Mutating a nanobody against a DUF1987 protein

The starting design is a 116-residue nanobody that sits mainly against loops of a DUF1987 domain-containing protein from Marinoscillum sp. All structures and binding outcomes here are predictions, with no experimental measurement behind them. Numbering runs sequentially along each chain, not by an antibody scheme.

Target: MVDFQIEATLNSPLIRLESDAGRILIQGRSTPESSIGIYFPVIEKVKKLFANVPRIDVTISLLYFNTSSSKCLFDLFKELKRLERRGAELSVHWYYEHDDEDMLETGEDYADILDLPFHFHPLIQMDNDSTPIAC

Starting nanobody: QVQLVESGGGLVQPGGRLRLSCAASGFTLSNYYVQWYRQSPGTERELVAAIFRGGGRTDYGDSVKGRFTISRDNAKTTVYLEMNSLKPEDTATYYCSALRGIRDYWGRGTQVTVSS

Co-folded model of the target and the binder:
């Protein structure tokens, strides 16, 4: 059951929250003019909907994102860290193109700075329409 | 030195056509996704078109679908925007942006003016 969804646009991702399944999906591209306008409502929904969810699986599959989106994703991961400290079992699945060293390094930095359990999934080529969702 | 440079702008009559070019120096543009944006004074920047690294997928803003075509020639490390059936509302500064991961490069823009 989808509790909350933002539809993808050419420069903003699909964002889907499924609290009954413990799933969060962020997929596509993130270069919006206002990253806060997209991500702030998502973070507020995560605080409420996932407060008592025992296992949270997060899938991040972004072809590219800008600096303001990077800051907003950091804020989302900080909220997920708070949920983990309260007892949630967290997994973050970070998809990236195998030769995109900057994307891999960014995911590794989030994982290290926040001490979060990231799982890295290299792909030959990412396509936001064909990227698997929670295989 | 890393640079991304747009060219091909100018003054054109309504119904006319232009071809913009986006070229990189100091890095390999073929490894990057490329977007074209435009901005008129007093408005927000609008995404016009996007092209994947291999050129197999293109996407367009609603206001330009069917009139504009984005393409790339990776052997020449150049991305193009073919603009047909130009309208006065297409008047703007056009920017290309090269994106990979969180790395982005922007050009300085090229002016397109559609006027009688």
């Amino acid at each position: 059951m989808v509790d909350f969804q933002i539809e993808a646009t050419l420069n903003s991702p699909l964002i889907r929250l499924e609290s009954d399944a413990g799933r969060i999906l962020i997929q596509g591209r993130s270069t919006p003019e206002s990253s806060i306008g997209i991500y702030f409502p998502v973070i507020e929904k995560v605080k409420k909907l996932f407060a008592n969810v025992p296992r949270i699986d997060v899938t991040i599959s972004l072809l590219y994102f800008n600096t303001s989106s990077s800051k907003c994703l950091f804020d989302l991961f900080k909220e997920l860290k708070r949920l983990e400290r309260r007892g949630a079992e967290l997994s973050v699945h970070w998809y990236y193109e195998h030769d995109d060293e900057d994307m891999l390094e960014t995911g590794e930095d989030y994982a290290d700075i926040l001490d979060l359990p990231f799982h890295f999934h290299p792909l030959i080529q990412m396509d936001n329409d064909s990227t698997p969702i929670a295989c | 030195q890393v640079q991304l440079v747009e060219s091909g702008g100018g003054l054109v009559q309504p119904g006319g056509r232009l071809r913009l070019s986006c070229a990189a120096s100091g890095f390999t543009l073929s490894n990057y996704y490329v977007q074209w944006y435009r901005q008129s004074p007093g408005t927000e920047r609008e995404l016009v078109a996007a092209i994947f690294r291999g050129g197999g997928r293109t996407d367009y803003g609603d206001s330009v679908k069917g009139r504009f075509t984005i393409s790339r020639d990776n052997a020449k490390t150049t991305v193009y925007l073919e603009m047909n059936s130009l309208k006065p509302e297409d008047t703007a500064t056009y920017y290309c942006s090269a994106l990979r991961g969180i790395r982005d490069y922007w050009g300085r823009g090229t002016q397109v003016t559609v006027s009688s």

The binder's Tyr33, Gln35, Phe52 and Leu99 gather around the target's Leu63 and Tyr64, while binder arginines 53, 100 and 103 face an acidic stretch from target Glu97 to Asp102. Framework residues Tyr37 and Leu47 meet target Thr31, Leu10 and Asn11. Each mutant is compared with the reference, the best design so far, which is initially this one.

1. Is any binding benefit predicted from Arg100Pro? None; it is a large liability. In CDR3, Arg100 forms salt bridges with the target's Asp99 and Asp100. Proline removes the charge and constrains the backbone, and either could explain why the mutant has no reliable placement.

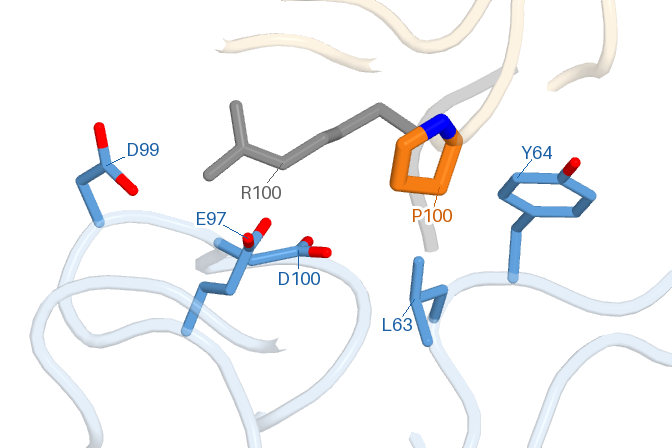
Arg100Pro overlaid on the reference pose near target Glu97, Asp99 and Asp100, with the old side chain gray, the new one orange and target residues blue. In every panel, a dashed line is a polar contact in that particular model; the text follows the consensus of the predictions, so the two can differ.

2. Does Gly101Trp cost us anything in predicted binding? Yes, a great deal. This CDR3 glycine makes a backbone-to-backbone hydrogen bond with target Phe65. Such a close approach may leave no room for tryptophan, though the mutant's position is too uncertain to confirm a clash.

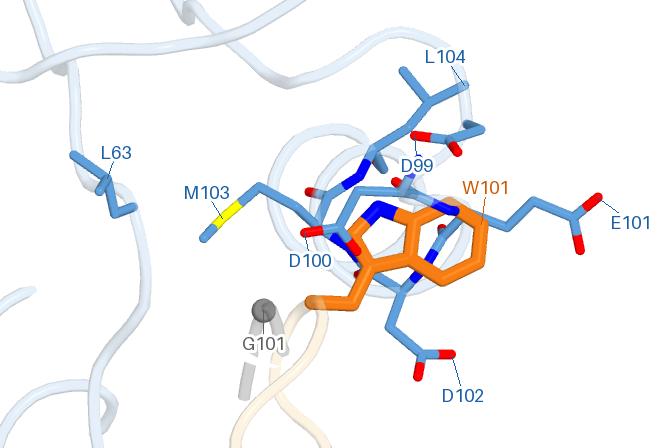
Gly101Trp overlaid on the reference pose near target Leu63 and Asp99 through Leu104.

3. Does Tyr33Phe strengthen modelled binding? No, binding gets far weaker. Tyr33 in CDR1 rests against target Leu63, Tyr64 and Glu97, and hydrogen-bonds to that glutamate. Phenylalanine keeps the ring but lacks the hydroxyl, and no dependable pose emerges, suggesting that a polar group matters here.

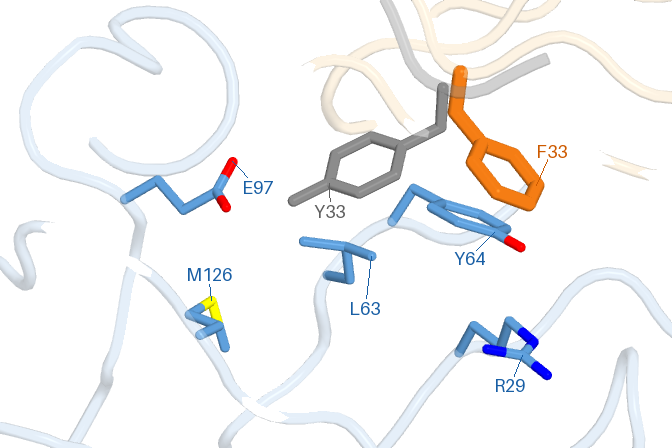
Tyr33Phe with target Leu63, Tyr64 and Glu97.

4. Judge the Arg57Thr mutant: does predicted binding drop? Yes, steeply. Arg57 in CDR2 lies near the target's Arg29, so removing its charge should ease a repulsion. Yet the mutant cannot be placed with confidence, a result the reference contacts do not explain.

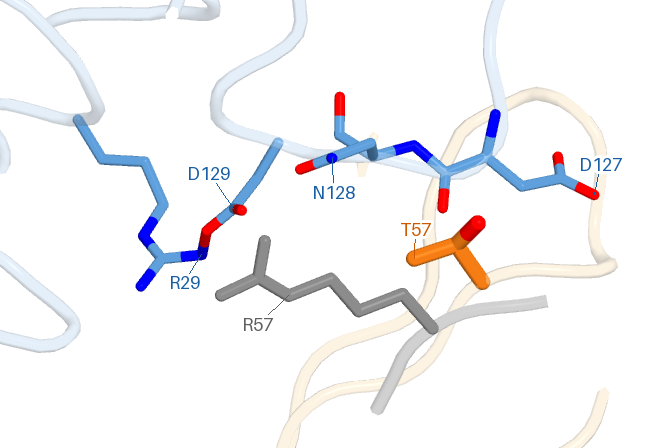
Arg57Thr with target Arg29, Asp127, Asn128 and Asp129.

5. Should Arg57Gly be avoided? Yes, computed binding drops sharply. Glycine also removes the like charge beside target Arg29, and the pose is again unreliable. Threonine's branched shape is therefore unlikely to be the whole problem.

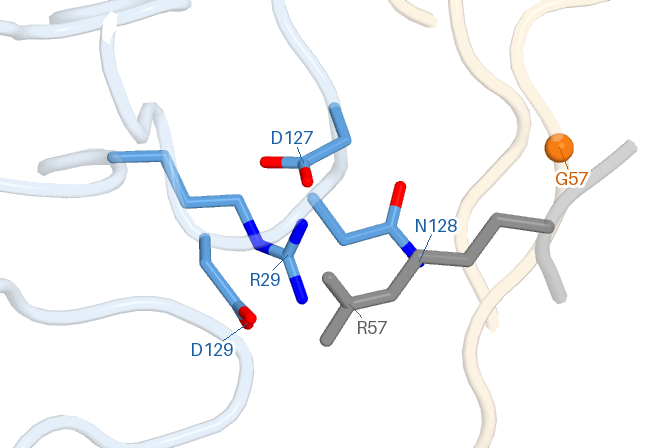
Arg57Gly with target Arg29, Asp127, Asn128 and Asp129.

6. How does predicted binding shift, if at all, with Ala50Tyr? It shifts downward. Ala50 in CDR2 only grazes target Arg29. A tyrosine ring may be too bulky for that space, although the mutant gives no trustworthy pose in which to check.

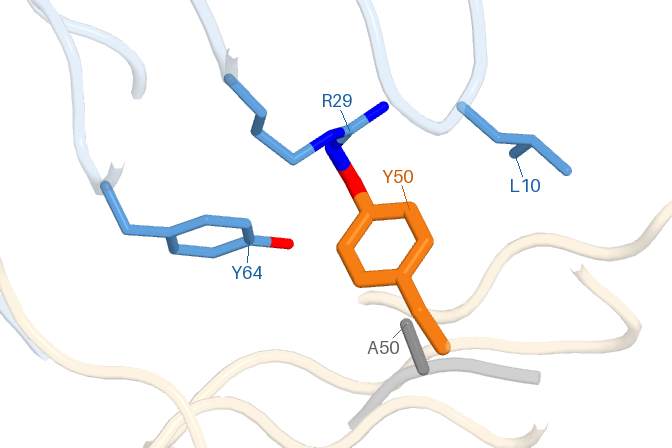
Ala50Tyr with target Leu10, Arg29 and Tyr64.

7. Is there any predicted benefit from Arg53Pro with Leu99Gly? None; the pair is a heavy liability. Arg53 in CDR2 forms salt bridges with target Glu97 and Asp99, and Leu99 in CDR3 leans on target Tyr64. The mutant gives up both a charge and a hydrophobic side chain and has no convincing pose, but the blame cannot be divided.

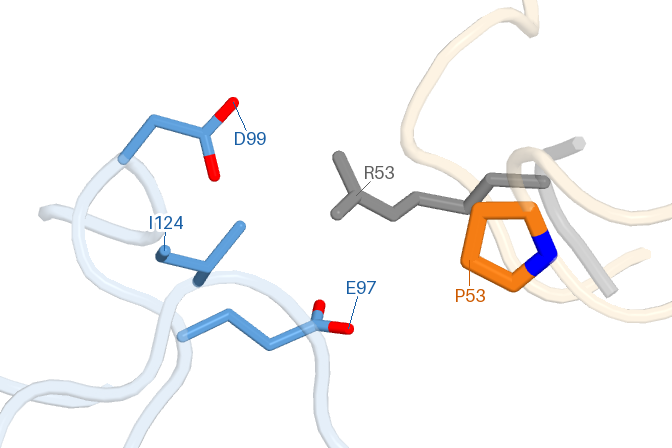
Arg53Pro overlaid on the reference pose near target Glu97, Asp99 and Ile124.

8. Does Arg100Tyr cost us anything in modelled binding? Yes, much is lost. Tyrosine is large and can donate a hydrogen bond, but cannot replace the salt bridges to target Asp99 and Asp100. The placement is uncertain, as with proline, which points to the missing charge as a shared cause.

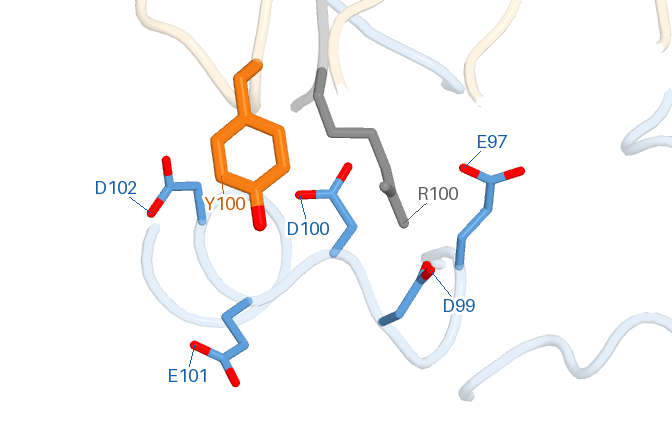
Arg100Tyr with target Glu97, Asp99, Asp100 and Asp102.

9. Does Ala50Ser with Arg53Tyr strengthen predicted binding? No, it gets much weaker, and the binder has no settled position. Serine adds a hydroxyl near target Arg29, while tyrosine removes the charge paired with target Glu97 and Asp99. Losing Arg53 is a plausible cause, but neither mutation is tested alone.

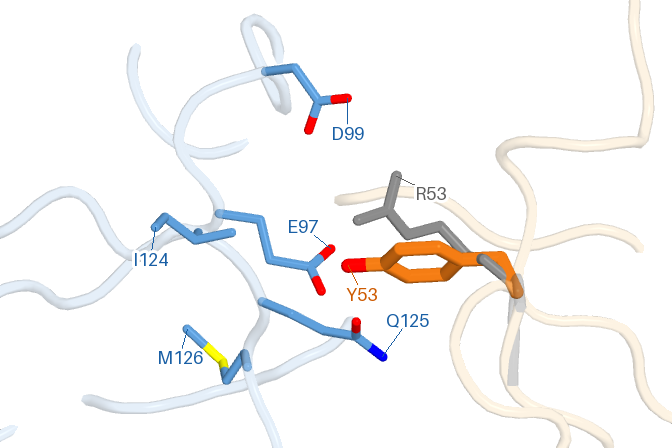
Arg53Tyr overlaid on the reference pose near target Glu97, Asp99 and Gln125.

10. Judge the Arg57Leu mutant: does computed binding drop? Yes, a long way. Leucine offers hydrophobic bulk near target Arg29 but, like threonine and glycine, yields no credible pose. Arginine's reach or charge may be useful near the target's Asp127 and Asp129, although the reference shows no salt bridge there.

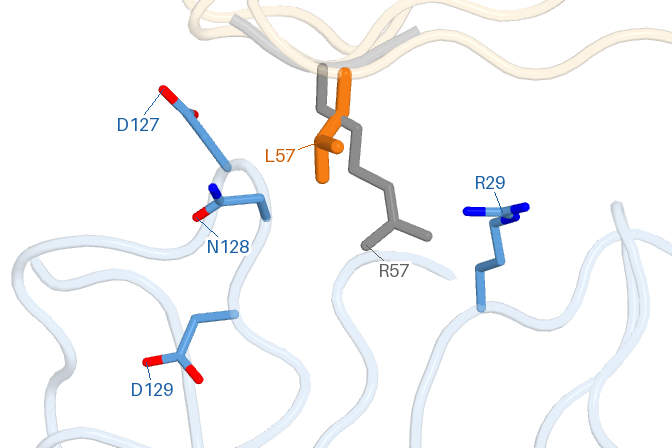
Arg57Leu with target Arg29, Asp127, Asn128 and Asp129.

11. Should Phe52Trp be avoided? No, it boosts predicted binding. The larger CDR2 ring keeps phenylalanine's contact with target Leu63 and also reaches target Asp129 and Thr131. Binder Tyr33 gains a hydrogen bond to target Gln125, binder Arg53 meets target Asn128, and the binder's Gly54 backbone bonds to target Asp129. Arg53 loses its salt bridge to target Asp99, while binder Arg57 is no longer close to target Arg29. The broader contact probably accounts for the gain, and this mutant becomes the reference.

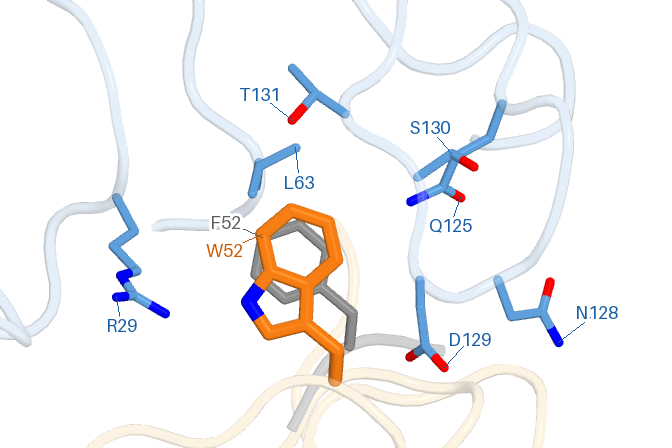
Phe52Trp with target Arg29, Leu63, Asp129 and Thr131.

12. How does modelled binding shift, if at all, with Arg100Leu? It shifts far downward. In the current reference, Arg100 pairs with target Glu97 as well as Asp99 and Asp100. Leucine offers these acids only hydrocarbon, and the pose becomes doubtful. Proline, tyrosine and leucine together suggest that this position needs positive charge.

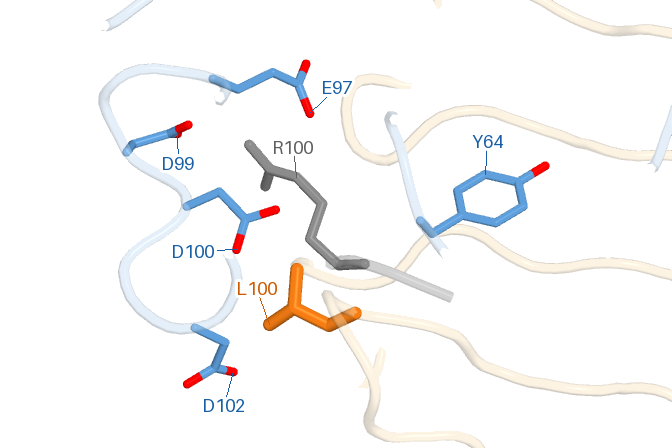
Arg100Leu with target Glu97, Asp99, Asp100 and Asp102.

13. Any binding benefit from Ile102Gly? Yes, a predicted benefit. Ile102 in CDR3 sits against target Phe65 and Thr106, whereas glycine only brushes these and target Asn66, Thr67 and Ser70. The binder shifts: its Gln35 meets target Thr31, and its Arg53 regains the salt bridge to target Asp99. In exchange, binder Trp52 leaves target Asp129 and Thr131, binder Tyr33 loses its bond to target Gln125, and binder Arg57 nears target Arg29 again. A smaller, more flexible residue may let the loop settle better. Gly102 joins Trp52 in the reference.

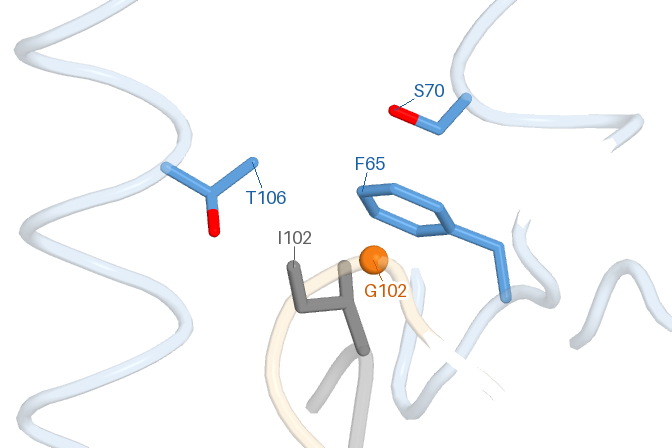
Ile102Gly with target Phe65, Ser70 and Thr106.

14. Does Asp59Gln cost us anything in predicted binding? No, it gains binding. Asp59 in CDR2 contacts target Leu10 and forms a salt bridge with target Arg29, while glutamine touches both only lightly. These contacts do not explain the gain, though a neutral amide may be easier to bury beside leucine. Gln59 is carried forward.

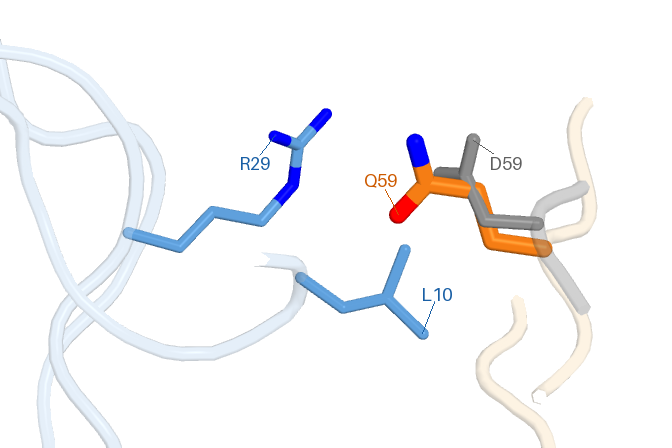
Asp59Gln with target Leu10 and Arg29.

15. Does Arg103Ile strengthen computed binding? No, binding gets far weaker, with no reliable pose. Arg103 in CDR3 has by now lost its original salt bridge to target Asp102 and merely skims target Phe65, Asn66 and Thr67. So little contact cannot explain so large a loss; overall charge or loop shape may be involved.

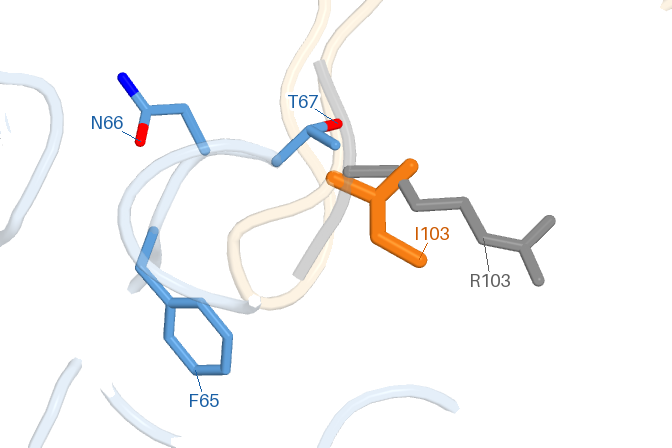
Arg103Ile overlaid on the reference pose near target Phe65, Asn66 and Thr67.

16. Judge the mutant combining Tyr33His and Trp52Leu: does predicted binding drop? No, it climbs. Histidine keeps tyrosine's contact with target Tyr64 but gives up target Leu63 and the hydrogen bond to target Glu97, so that bond is dispensable in this setting. Leucine keeps tryptophan's contact with target Leu63 and trades target Arg29 for Tyr64. Binder Gln35 gains a hydrogen bond to target Tyr64, and the binder's Gly102 backbone gains one to target Ser70. The smaller side chains may fit more snugly together, but neither can be credited alone. Both enter the reference.

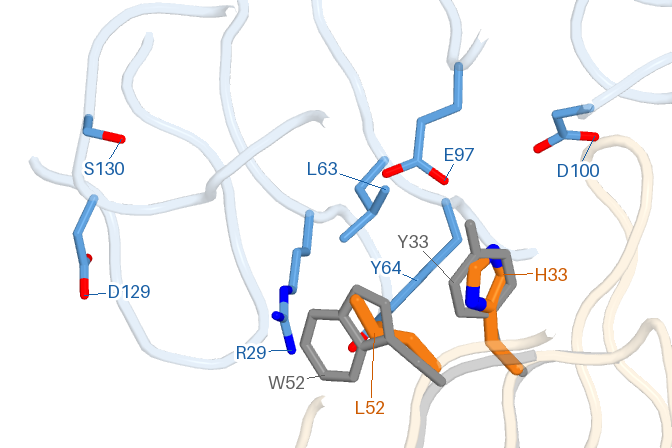
Tyr33His and Trp52Leu with target Arg29, Leu63, Tyr64 and Glu97.

17. Should Ala50Trp be avoided? Yes, predicted binding drops. Alanine lightly touches target Arg29 and Tyr64; tryptophan lies against Arg29 and hydrogen-bonds to the backbone of target Leu10. Binder Arg57 also gains a bond to the backbone of target Asp127. The added contacts do not explain the decline, but the similar result with tyrosine suggests that large rings fit poorly here. Ala50 stays.

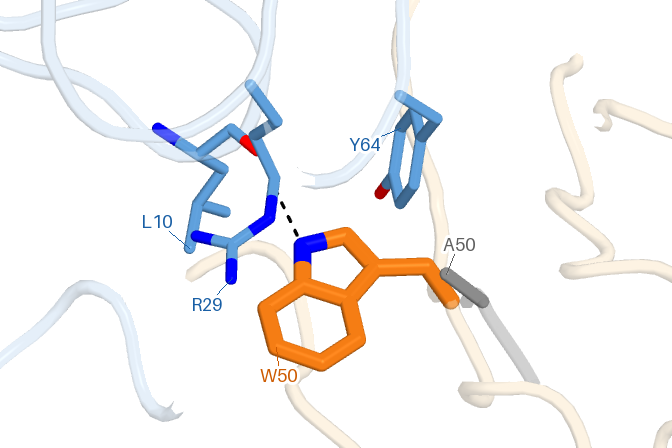
Ala50Trp with target Leu10, Arg29 and Tyr64.

The best design overall is mutant 16, which carries Tyr33His, Phe52Leu, Asp59Gln and Ile102Gly. It is predicted to bind far better than the start, with a confidently modelled interface.

Final nanobody: QVQLVESGGGLVQPGGRLRLSCAASGFTLSNYHVQWYRQSPGTERELVAAILRGGGRTQYGDSVKGRFTISRDNAKTTVYLEMNSLKPEDTATYYCSALRGGRDYWGRGTQVTVSS

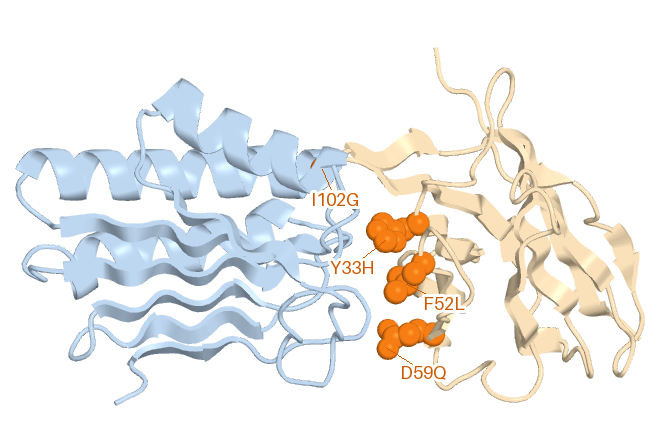
The whole final complex, with the target pale blue, the binder pale orange and side chains that differ from the start shown as orange spheres.

What does this target want from a binder? The predictions favor a close fit around its Leu63 and Tyr64, supplied in the final model by the binder's polar His33 ring and hydrophobic Leu52 and Leu99. Binder Gln35 hydrogen-bonds to target Tyr64 and Thr31, and binder Tyr37 also bonds to Thr31. Beside them, binder Leu47 covers target Leu10 and Asn11, and neutral Gln59 now hydrogen-bonds to target Arg29.

They also favor long, positive side chains facing the target's acidic stretch. In the final model, binder Arg53 pairs with target Asp99 and Asp100, Arg57 with target Glu97, and Arg100 with target Asp102. In CDR3, glycines at 101 and 102 let the backbone bond to target Thr106 and Ser70, while binder Asp104 bonds to target Thr67.

The predictions argue against large rings at binder positions 50 and 101, phenylalanine at 33, and uncharged replacements for Arg57, Arg100 or Arg103. Arg53 is also worth keeping, though it is only ever replaced alongside another mutation.